The binder covers a mixed surface on its target, the nitrate reductase molybdenum cofactor assembly chaperone from a Planctomycetota bacterium. Helices and loops there present many acidic side chains, along with arginines, aromatic rings and greasy patches. The binder is a helical miniprotein of 94 residues. All the structures and outcomes here come from computation, not from laboratory measurement.

Target sequence: MPTTMLSPHAALADLLCYPINGLAEPVAQAMASLAIACPPASERLAEFADFVAASAQHDLEELFTRTFDNVADRALEIGWHLHGETYDRGAFLVVMRGRLRDLGIAENGELPDHLSHGLLVLALEDPDKAPSLALETMLPAVVKIKAGLAKFESPYLPVLDAIECLLQTYETSDPSVKPS

Starting binder: MTEEIIEDLLEIMLDKAKDIFEESEYSEYSLLHRIYLLIKHTFFDKLIEYFEDIKENNPDKYDQFKDIYRNNFIREYFKEIRKFIKEEIRKRRK

Co-folded model of the target and the binder:
């Protein structure tokens, strides 16, 4: 039977979760889906795919925790990068939980403002609202996470590069500001 | 009052972390990540619960609650909880 391909957003979201069953299948699905939807993003994942293929399961699990768990600069929570630990982050968490529920997206074990949840919401969001979510909410957080990954020299940097590329495709949906 | 709220949250988080530690199959990184996820969820679920209750029923406490976020106490206490959990994992491996 043919294998159903994940959306590019869902495939990238899988790469941001704890690699309980490794990363080989998720990265292959992300590259395949993005080769159609966003070829530059797929090309950036090839480096990560090579790293995954050369890594034992234990090494992937260690890398994930050292890269993302309780490390402020590299945390995968959008609301943290936008607001810090403030009231505004609390409000953002409530909004994200509501959007996930309204769109029928099951929470994957991460907090509602986790970047993987943002990608899943973006995939199903109203086309009129999706560019603001991608460019004004998610992209600023991704830029901060990328800076932290580069400083740490994390093998995860190409994954965030791919996500950035996908988010930037929403720029073609933005209305142009016309000259006055 | 801010200090009391933080201490209550820490006790809840430690109790839940002990439950996971007692029940989980061994995998150091898997266990640490699962405990860290539980701590994050417990913390934010309780804060969301308090936020909604205070906003609806007790607006005078609202400003006190906001001060917890302002002072970053929560992040400092996450460091303490993580240190405790790592030590408990080390003891169990012996």
């Amino acid at each position: 039977m043919p294998t159903t391909m994940l959306s590019p957003h869902a495939a990238l979201a899988d790469l941001l979760c704890y690699p309980i069953n490794g990363l080989a299948e998720p990265v292959a699905q992300a590259m395949a889906s993005l080769a159609i939807a966003c070829p530059p993003a797929s090309e950036r994942l090839a480096e990560f795919a090579d790293f995954v293929a050369a890594s034992a399961q234990h090494d992937l699990e260690e890398l994930f925790t050292r890269t993302f768990d309780n490390v402020a600069d590299r945390a995968l929570e959008i609301g943290w990068h936008l607001h810090g630990e403030t009231y505004d982050r609390g409000a953002f968490l409530v909004v994200m939980r509501g959007r996930l529920r309204d769109l029928g997206i099951a929470e994957n074990g991460e907090l509602p403002d986790h970047l993987s949840h943002g990608l899943l919401v973006l995939a199903l969001e109203d086309p009129d609202k999706a560019p603001s979510l991608a460019l004004e909410t998610m992209l600023p957080a991704v830029v901060k996470i990328k800076a932290g990954l580069a400083k740490f020299e994390s093998p995860y940097l190409p994954v965030l590069d791919a996500i950035e590329c996908l988010l930037q495709t929403y720029e073609t949906s933005d209305p142009s500001v016309k000259p006055s | 009052m801010t200090e009391e709220i933080i201490e209550d949250l820490l006790e809840i988080m430690l109790d839940k972390a002990k439950d996971i530690f007692e029940e989980s199959e061994y995998s150091e990184y898997s266990l640490l990540h699962r405990i860290y996820l539980l701590i994050k969820h417990t913390f934010f679920d309780k804060l969301i619960e308090y936020f909604e209750d205070i906003k609806e029923n007790n607006p005078d406490k609202y400003d006190q609650f906001k001060d917890i976020y302002r002072n970053n106490f929560i992040r400092e206490y996450f460091k303490e909880i993580r240190k405790f959990i790592k030590e408990e994992i080390r003891k169990r491996r012996k």

At each step, a script changes the parent sequence, meaning the best design so far, and the result is compared with that parent.

## Step 1: Two tyrosines

What does Y29S/Y36F do? In the binder's helix 2, Y29 lies against target H58, E61, E62 and T65, hydrogen bonding to E62. Binder Y36 rests on target D69 and N70 and bonds to the N70 backbone.

Predicted affinity holds steady, so the parent stays. The serine touches only target E61, while the phenylalanine keeps the ring contacts without the hydrogen bond. Neither tyrosine's bond seems essential here.

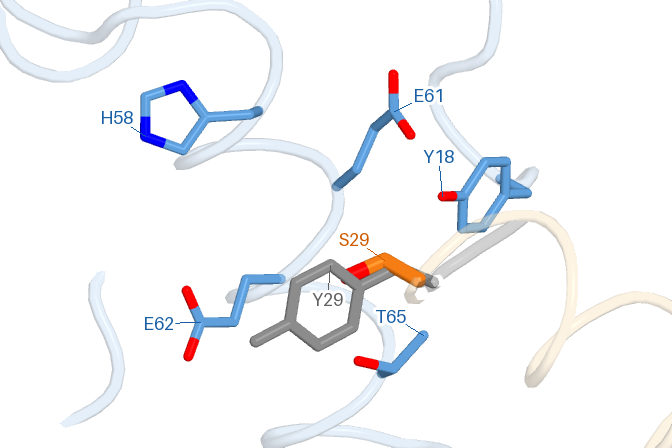
Y29S near target Y18, H58, E61, E62 and T65, with the old side chain gray, the new one orange and target residues blue. These views use one predicted model apiece and draw its polar contacts as dashes; only those that persist from model to model count as bonds in the text.

## Step 2: Trimming helix 2

How does Y36F/I48V fare? It removes the same hydroxyl and shortens binder I48, which leans on target V94.

No real shift in affinity is expected, and the pair is dropped. Binder F36 still sits on target D69 and N70, but V48 only grazes V94, suggesting that this hydrophobic contact has some slack.

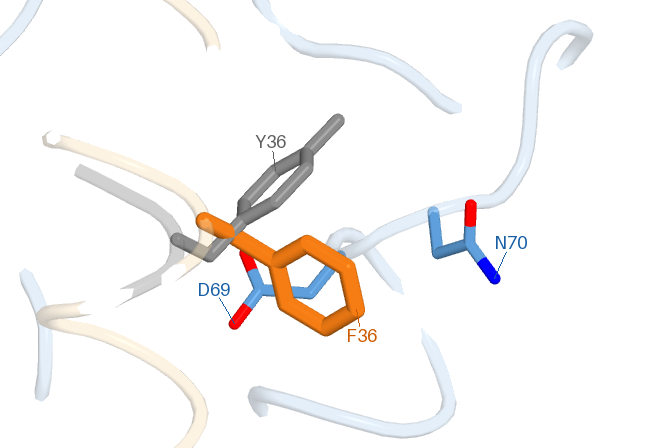
Y36F beside target D69 and N70.

## Step 3: A proline at 29

What about Y29P/K79R? It replaces the binder tyrosine lying over target E61 and E62, plus a helix 4 lysine with no lasting target contact.

The pair is expected to leave affinity about where it is and is not kept. Binder P29 touches both glutamates, and R79 finds no partner. Proline often fits a helix's first turn, which may explain the tolerance.

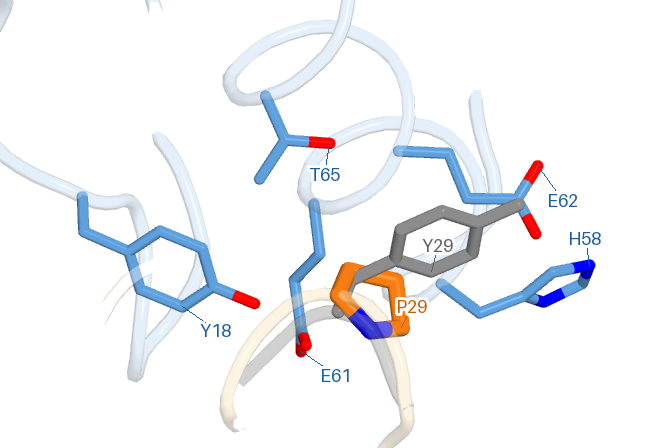
Y29P with target Y18, H58, E61, E62 and T65.

## Step 4: Histidine and lysine

What follows from H33E/K79Q? Binder H33, in helix 2, nestles against target Y18, F64 and D69 and hydrogen bonds to D69. Binder K79 has no regular partner.

This is expected to reduce affinity, so the parent remains. The complex cannot be modelled reliably, leaving the new contacts unknown. A glutamate might be repelled by target D69, though the two changes are not tested separately.

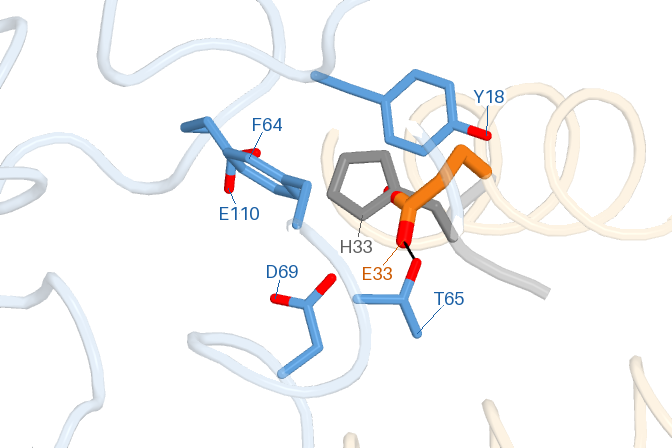
H33E among target Y18, F64, T65, D69 and E110.

## Step 5: Arginines to lysines

Does R70K/R82K matter? Binder R70 sits in a loop without a consistent target contact, and binder R82, in helix 4, just brushes target N70.

Affinity is predicted to be much the same, and neither change is retained. Neither lysine engages the target, as seems reasonable for swaps that preserve charge outside the main interface.

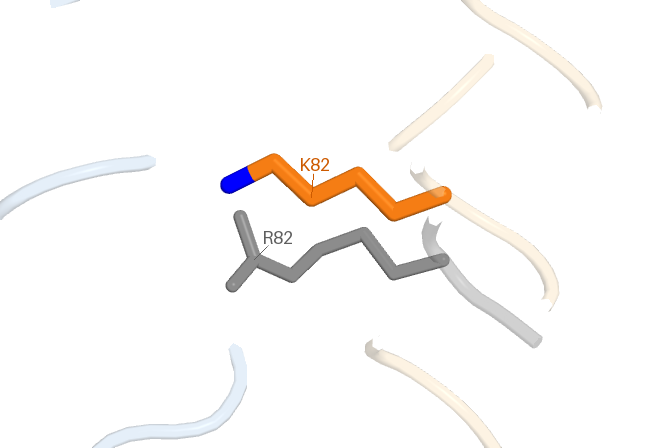
R82K, with the old binder overlaid on the new pose and no target residue near enough to draw.

## Step 6: Two smaller side chains

What happens with F44V/R75A? Binder F44, in helix 2, meets target L93 and L111. Binder R75, in helix 4, lies on target W80 and forms a salt bridge with E85.

The parent stays, with expected affinity essentially unchanged. The valine reaches both leucines, while the alanine loses the arginine's contacts. Binder F43 now meets target E85, and binder R82 meets target N70, perhaps offsetting the loss.

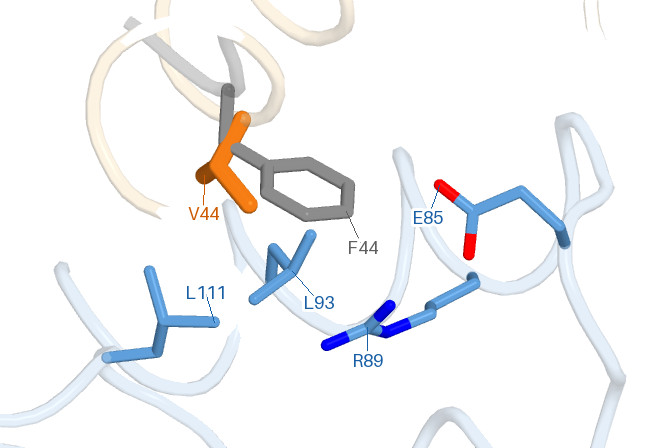
F44V with target E85, R89, L93 and L111.

## Step 7: Positions 29 and 51

Where does Y29S/F51Y lead? It again removes the binder ring beside target E61 and E62, and adds a hydroxyl to binder F51, which skims target Y87 from helix 2.

The combination is expected to enhance affinity and becomes the parent sequence. Binder S29 touches only target E61, while Y51 settles against target Y87 and hydrogen bonds to it. That contact is a plausible cause, since Y29S brings no gain in step 1, but F51Y is never tested alone.

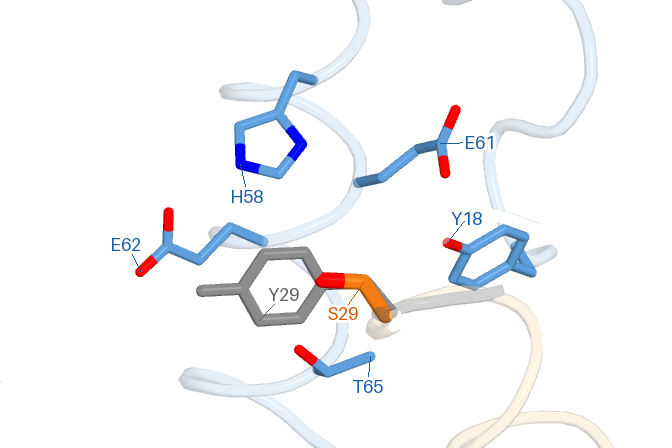
Y29S alongside target Y18, H58, E61, E62 and T65.

## Step 8: Positions 30 and 44

What comes of S30E/F44Y? Binder S30 touches target Y18 and hydrogen bonds to it through the backbone, while binder F44 rests on target L93 and L111.

Both changes go forward, because together they are expected to enhance affinity. Binder E30 preserves the serine's contacts. Y44 keeps the leucines and adds contact and hydrogen bonds with target E85 and R89. Tyrosine appears to suit a greasy patch with a charged rim, although the glutamate may also contribute.

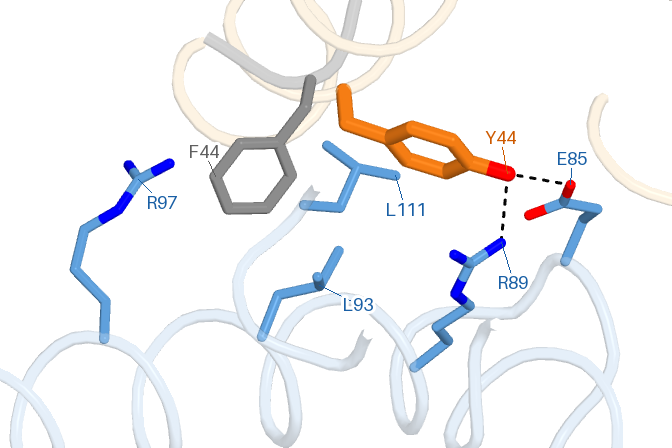
F44Y amid target E85, R89, L93, R97 and L111.

## Step 9: A threonine at 41

What does H41T do alone? Binder H41, in helix 2, hydrogen bonds to the backbone of target G109 and leans on L111.

It makes little difference to predicted affinity and is set aside. The threonine hardly reaches either residue, but new contacts may compensate: binder L37 meets target G109, binder E52 meets target V94, and binder Y62 bonds to the backbone of target Y87.

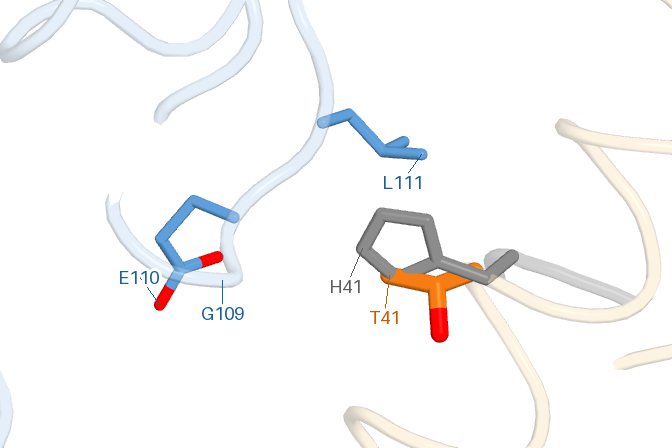
H41T near target G109, E110 and L111.

## Step 10: Amide to acid

Does Q64E register? Binder Q64 lies in helix 3 and makes no sustained contact with the target.

Expected affinity stays level, and the parent stands. The glutamate also finds no partner, so its charge is probably too distant to matter.

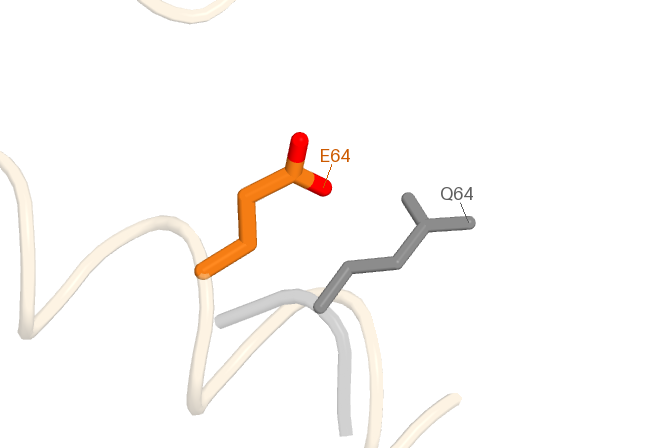
Q64E, with no target residue close enough to show.

## Step 11: Positions 36 and 41

How does Y36F/H41S turn out? Binder Y36 and H41 hydrogen bond to the target backbone, at N70 and G109 respectively.

The pair is expected to reduce affinity and is discarded. Binder F36 touches only target D69, and S41 makes just glancing contact with G109 and L111. Each bond has been lost before without penalty, so losing both may be too much, or serine may fill the space less well than threonine.

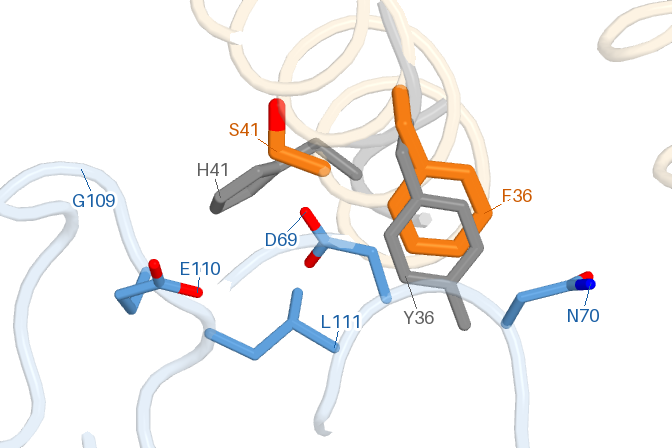
Y36F and H41S with target D69, N70, G109, E110 and L111.

## Step 12: Helix 3 aromatics

What is the effect of Y62D/F65L? In helix 3, binder Y62 rests against target Y87, while binder F65 has no stable target contact.

Predicted affinity is comparable to the parent's, so neither change stays. Both new side chains touch target Y87, and the leucine may make up for the missing tyrosine ring.

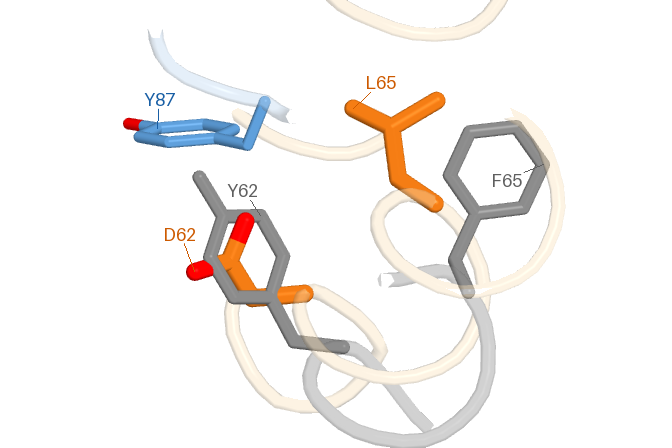
Y62D and F65L beside target Y87.

## Step 13: An asparagine at 78

What does F78N bring? Binder F78, in helix 4, lies against target N70.

No appreciable change in affinity is expected, and the parent is retained. The asparagine keeps the contact and adds a hydrogen bond to target N70, perhaps an even trade for the ring's larger surface.

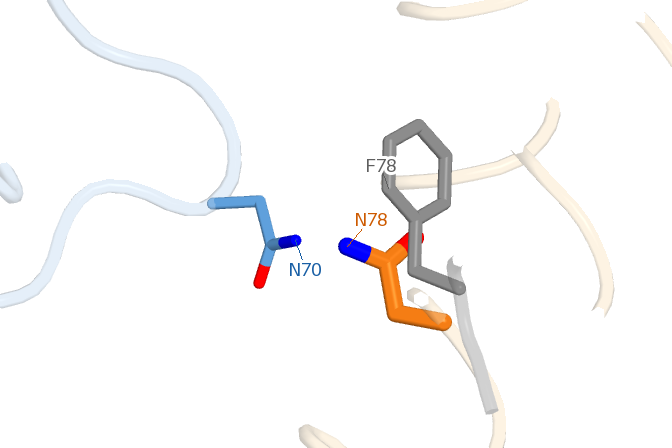
F78N next to target N70.

## Step 14: Charged to hydrophobic

What happens with E52I/K86F? Neither binder E52, in helix 2, nor binder K86, in helix 4, is in regular contact with the target.

The changes are expected to enhance affinity, giving a new parent sequence. Neither new side chain holds a target contact in this model, so direct interactions do not explain the result. Binder L47 now meets target R89, and binder F65 meets target T86 and Y87, hinting at a shift in fit.

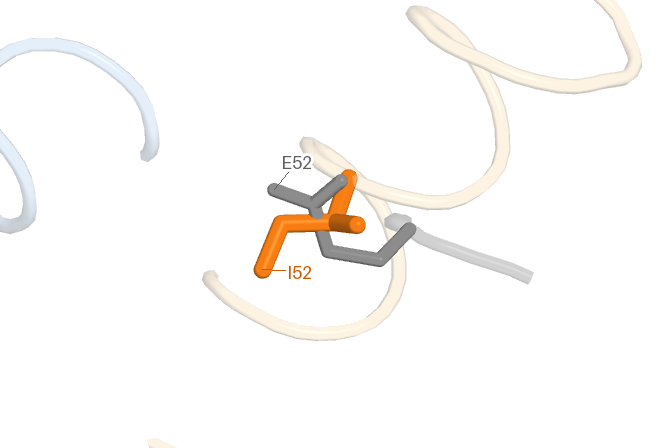
E52I, with no target residue within drawing range.

## Step 15: Two lysines

How does K55P/K66R compare? Binder K55, in helix 2, lightly brushes target Y87, and binder K66, in helix 3, has no persistent partner.

A reduction in affinity is expected, so the parent is kept. Binder R66 touches target E85 and bonds to its backbone, while P55 makes no contact. Binder P59 and Y62 gain contacts, but L47 loses target R89 and G90, and I54 loses target Y87. Proline may distort this part of helix 2, though its effect is not isolated.

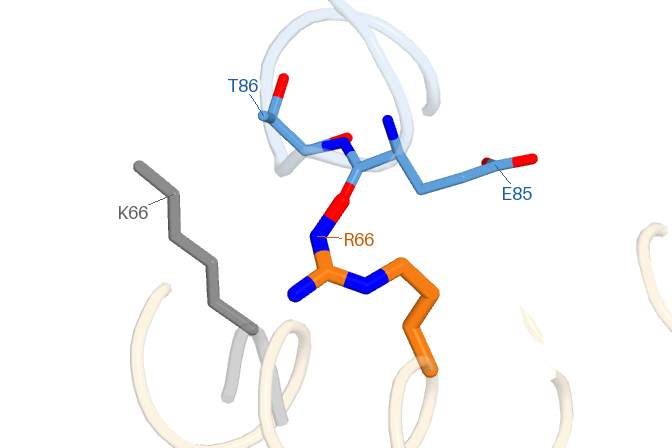
K66R near target E85 and T86, with the old binder superimposed on the new pose.

## Step 16: Positions 36 and 62

What results from Y36F/Y62D? Binder Y36 touches target D69 and bonds to the N70 backbone, while binder Y62 leans on target Y87.

Together they are expected to reduce affinity, and both are dropped. Binder F36 keeps its ring contacts but not the bond, and D62 leaves the target. Contacts also vanish between binder L47, F65 and R75 and target R89, Y87 and A72, respectively. Both changes are tolerated in earlier pairings, so context probably matters, including the leucine that accompanies Y62D in step 12.

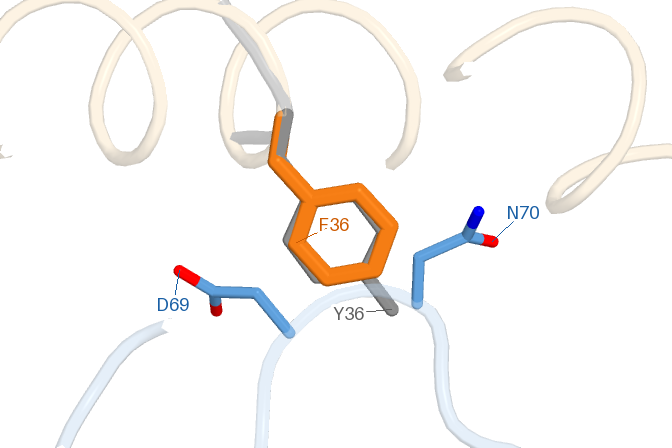
Y36F against target D69 and N70.

## Step 17: Bulk on helix 2

What does K40R/I48F do? Binder K40 forms salt bridges with target E77 and E110 and touches L111. Binder I48 sits on target L93 and V94.

This pair is expected to reduce affinity and is not adopted. Binder R40 keeps E77 and L111 but loses E110, and it approaches the like-charged target R89. Binder F48 touches only V94. Despite gains elsewhere, binder L47 and Y51 lose contact with target G90, and L47 with R89. Repulsion, crowding or both could be responsible.

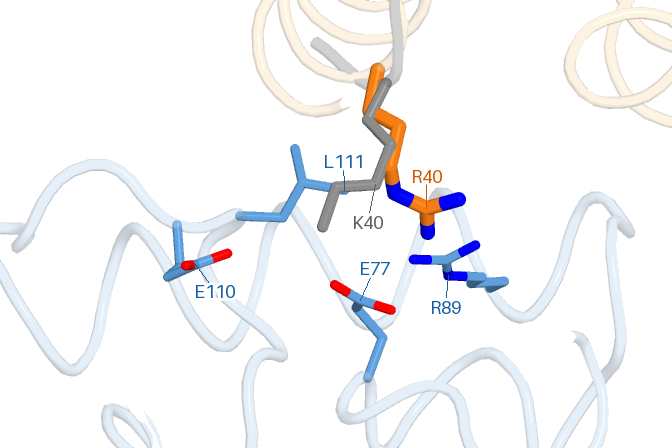
K40R among target E77, R89, E110 and L111.

## Step 18: A tyrosine at 75

How does R75Y fare alone? In this parent, binder R75 touches target A72 and W80 and lies close to the positive charge of target R89.

The change is expected to enhance affinity and is kept. The tyrosine rests on target A72, A75 and W80 and hydrogen bonds to E77. It probably helps by covering a nonpolar patch, pairing its hydroxyl with an acid and relieving repulsion. Alanine also removes the charge in step 6, without a gain for that pair, so the ring likely matters.

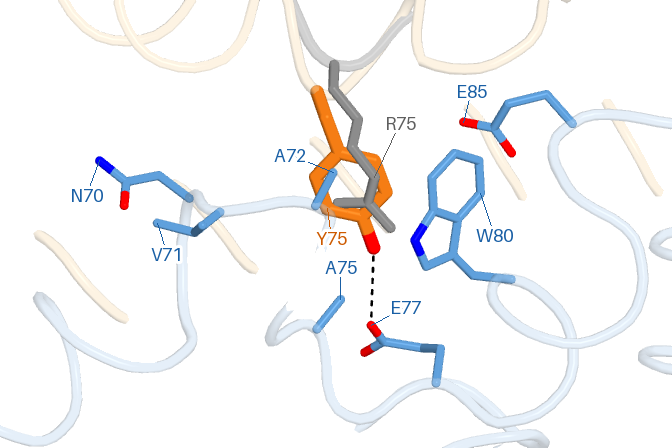
R75Y with target N70, V71, A72, A75, E77, W80 and E85.

## What the target wants

The best design carries Y29S/S30E/F44Y/F51Y/E52I/R75Y/K86F. Its predicted affinity is far higher than the starting binder's, and its interface is modelled with confidence.

Final binder: MTEEIIEDLLEIMLDKAKDIFEESEYSESELLHRIYLLIKHTFYDKLIEYYIDIKENNPDKYDQFKDIYRNNFIYEYFKEIRKFIFEEIRKRRK

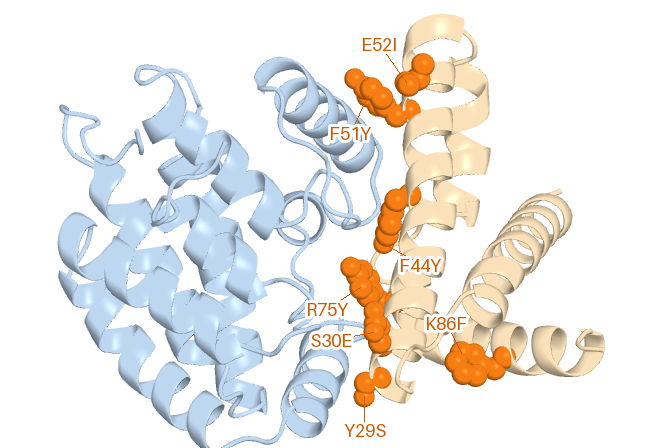
The final complex, with the target pale blue, the binder pale orange and side chains that differ from the start as orange spheres.

The predictions favor a binder that lays helix 2 along this surface and places tyrosines where nonpolar patches meet polar groups. Binder Y44 spans target L111, E85 and R89, and binder Y51 covers target Y87, G90, A91 and V94. From helix 4, binder Y75 joins target W80 and E77. Only this last tyrosine is shown to help by itself.

The favored design also keeps binder H33 against target D69, and binder Y36 and H41 hydrogen bonded to target N70 and G109. Binder K40 and D45 supply opposite charges for target E77 and R97. Isoleucines at binder 48 and 52 meet target L93 and V94 in the final model, while binder I54, Y62 and F65 gather around target Y87. Binder positions 29, 64 and 78 appear more forgiving.

The predictions argue against giving up the hydroxyl at binder 36 while also shrinking 41 or 62. They also suggest avoiding an acid at binder 33, a proline at 55, and arginine at 40 with a bulky ring at 48, though each of these warnings comes from paired changes.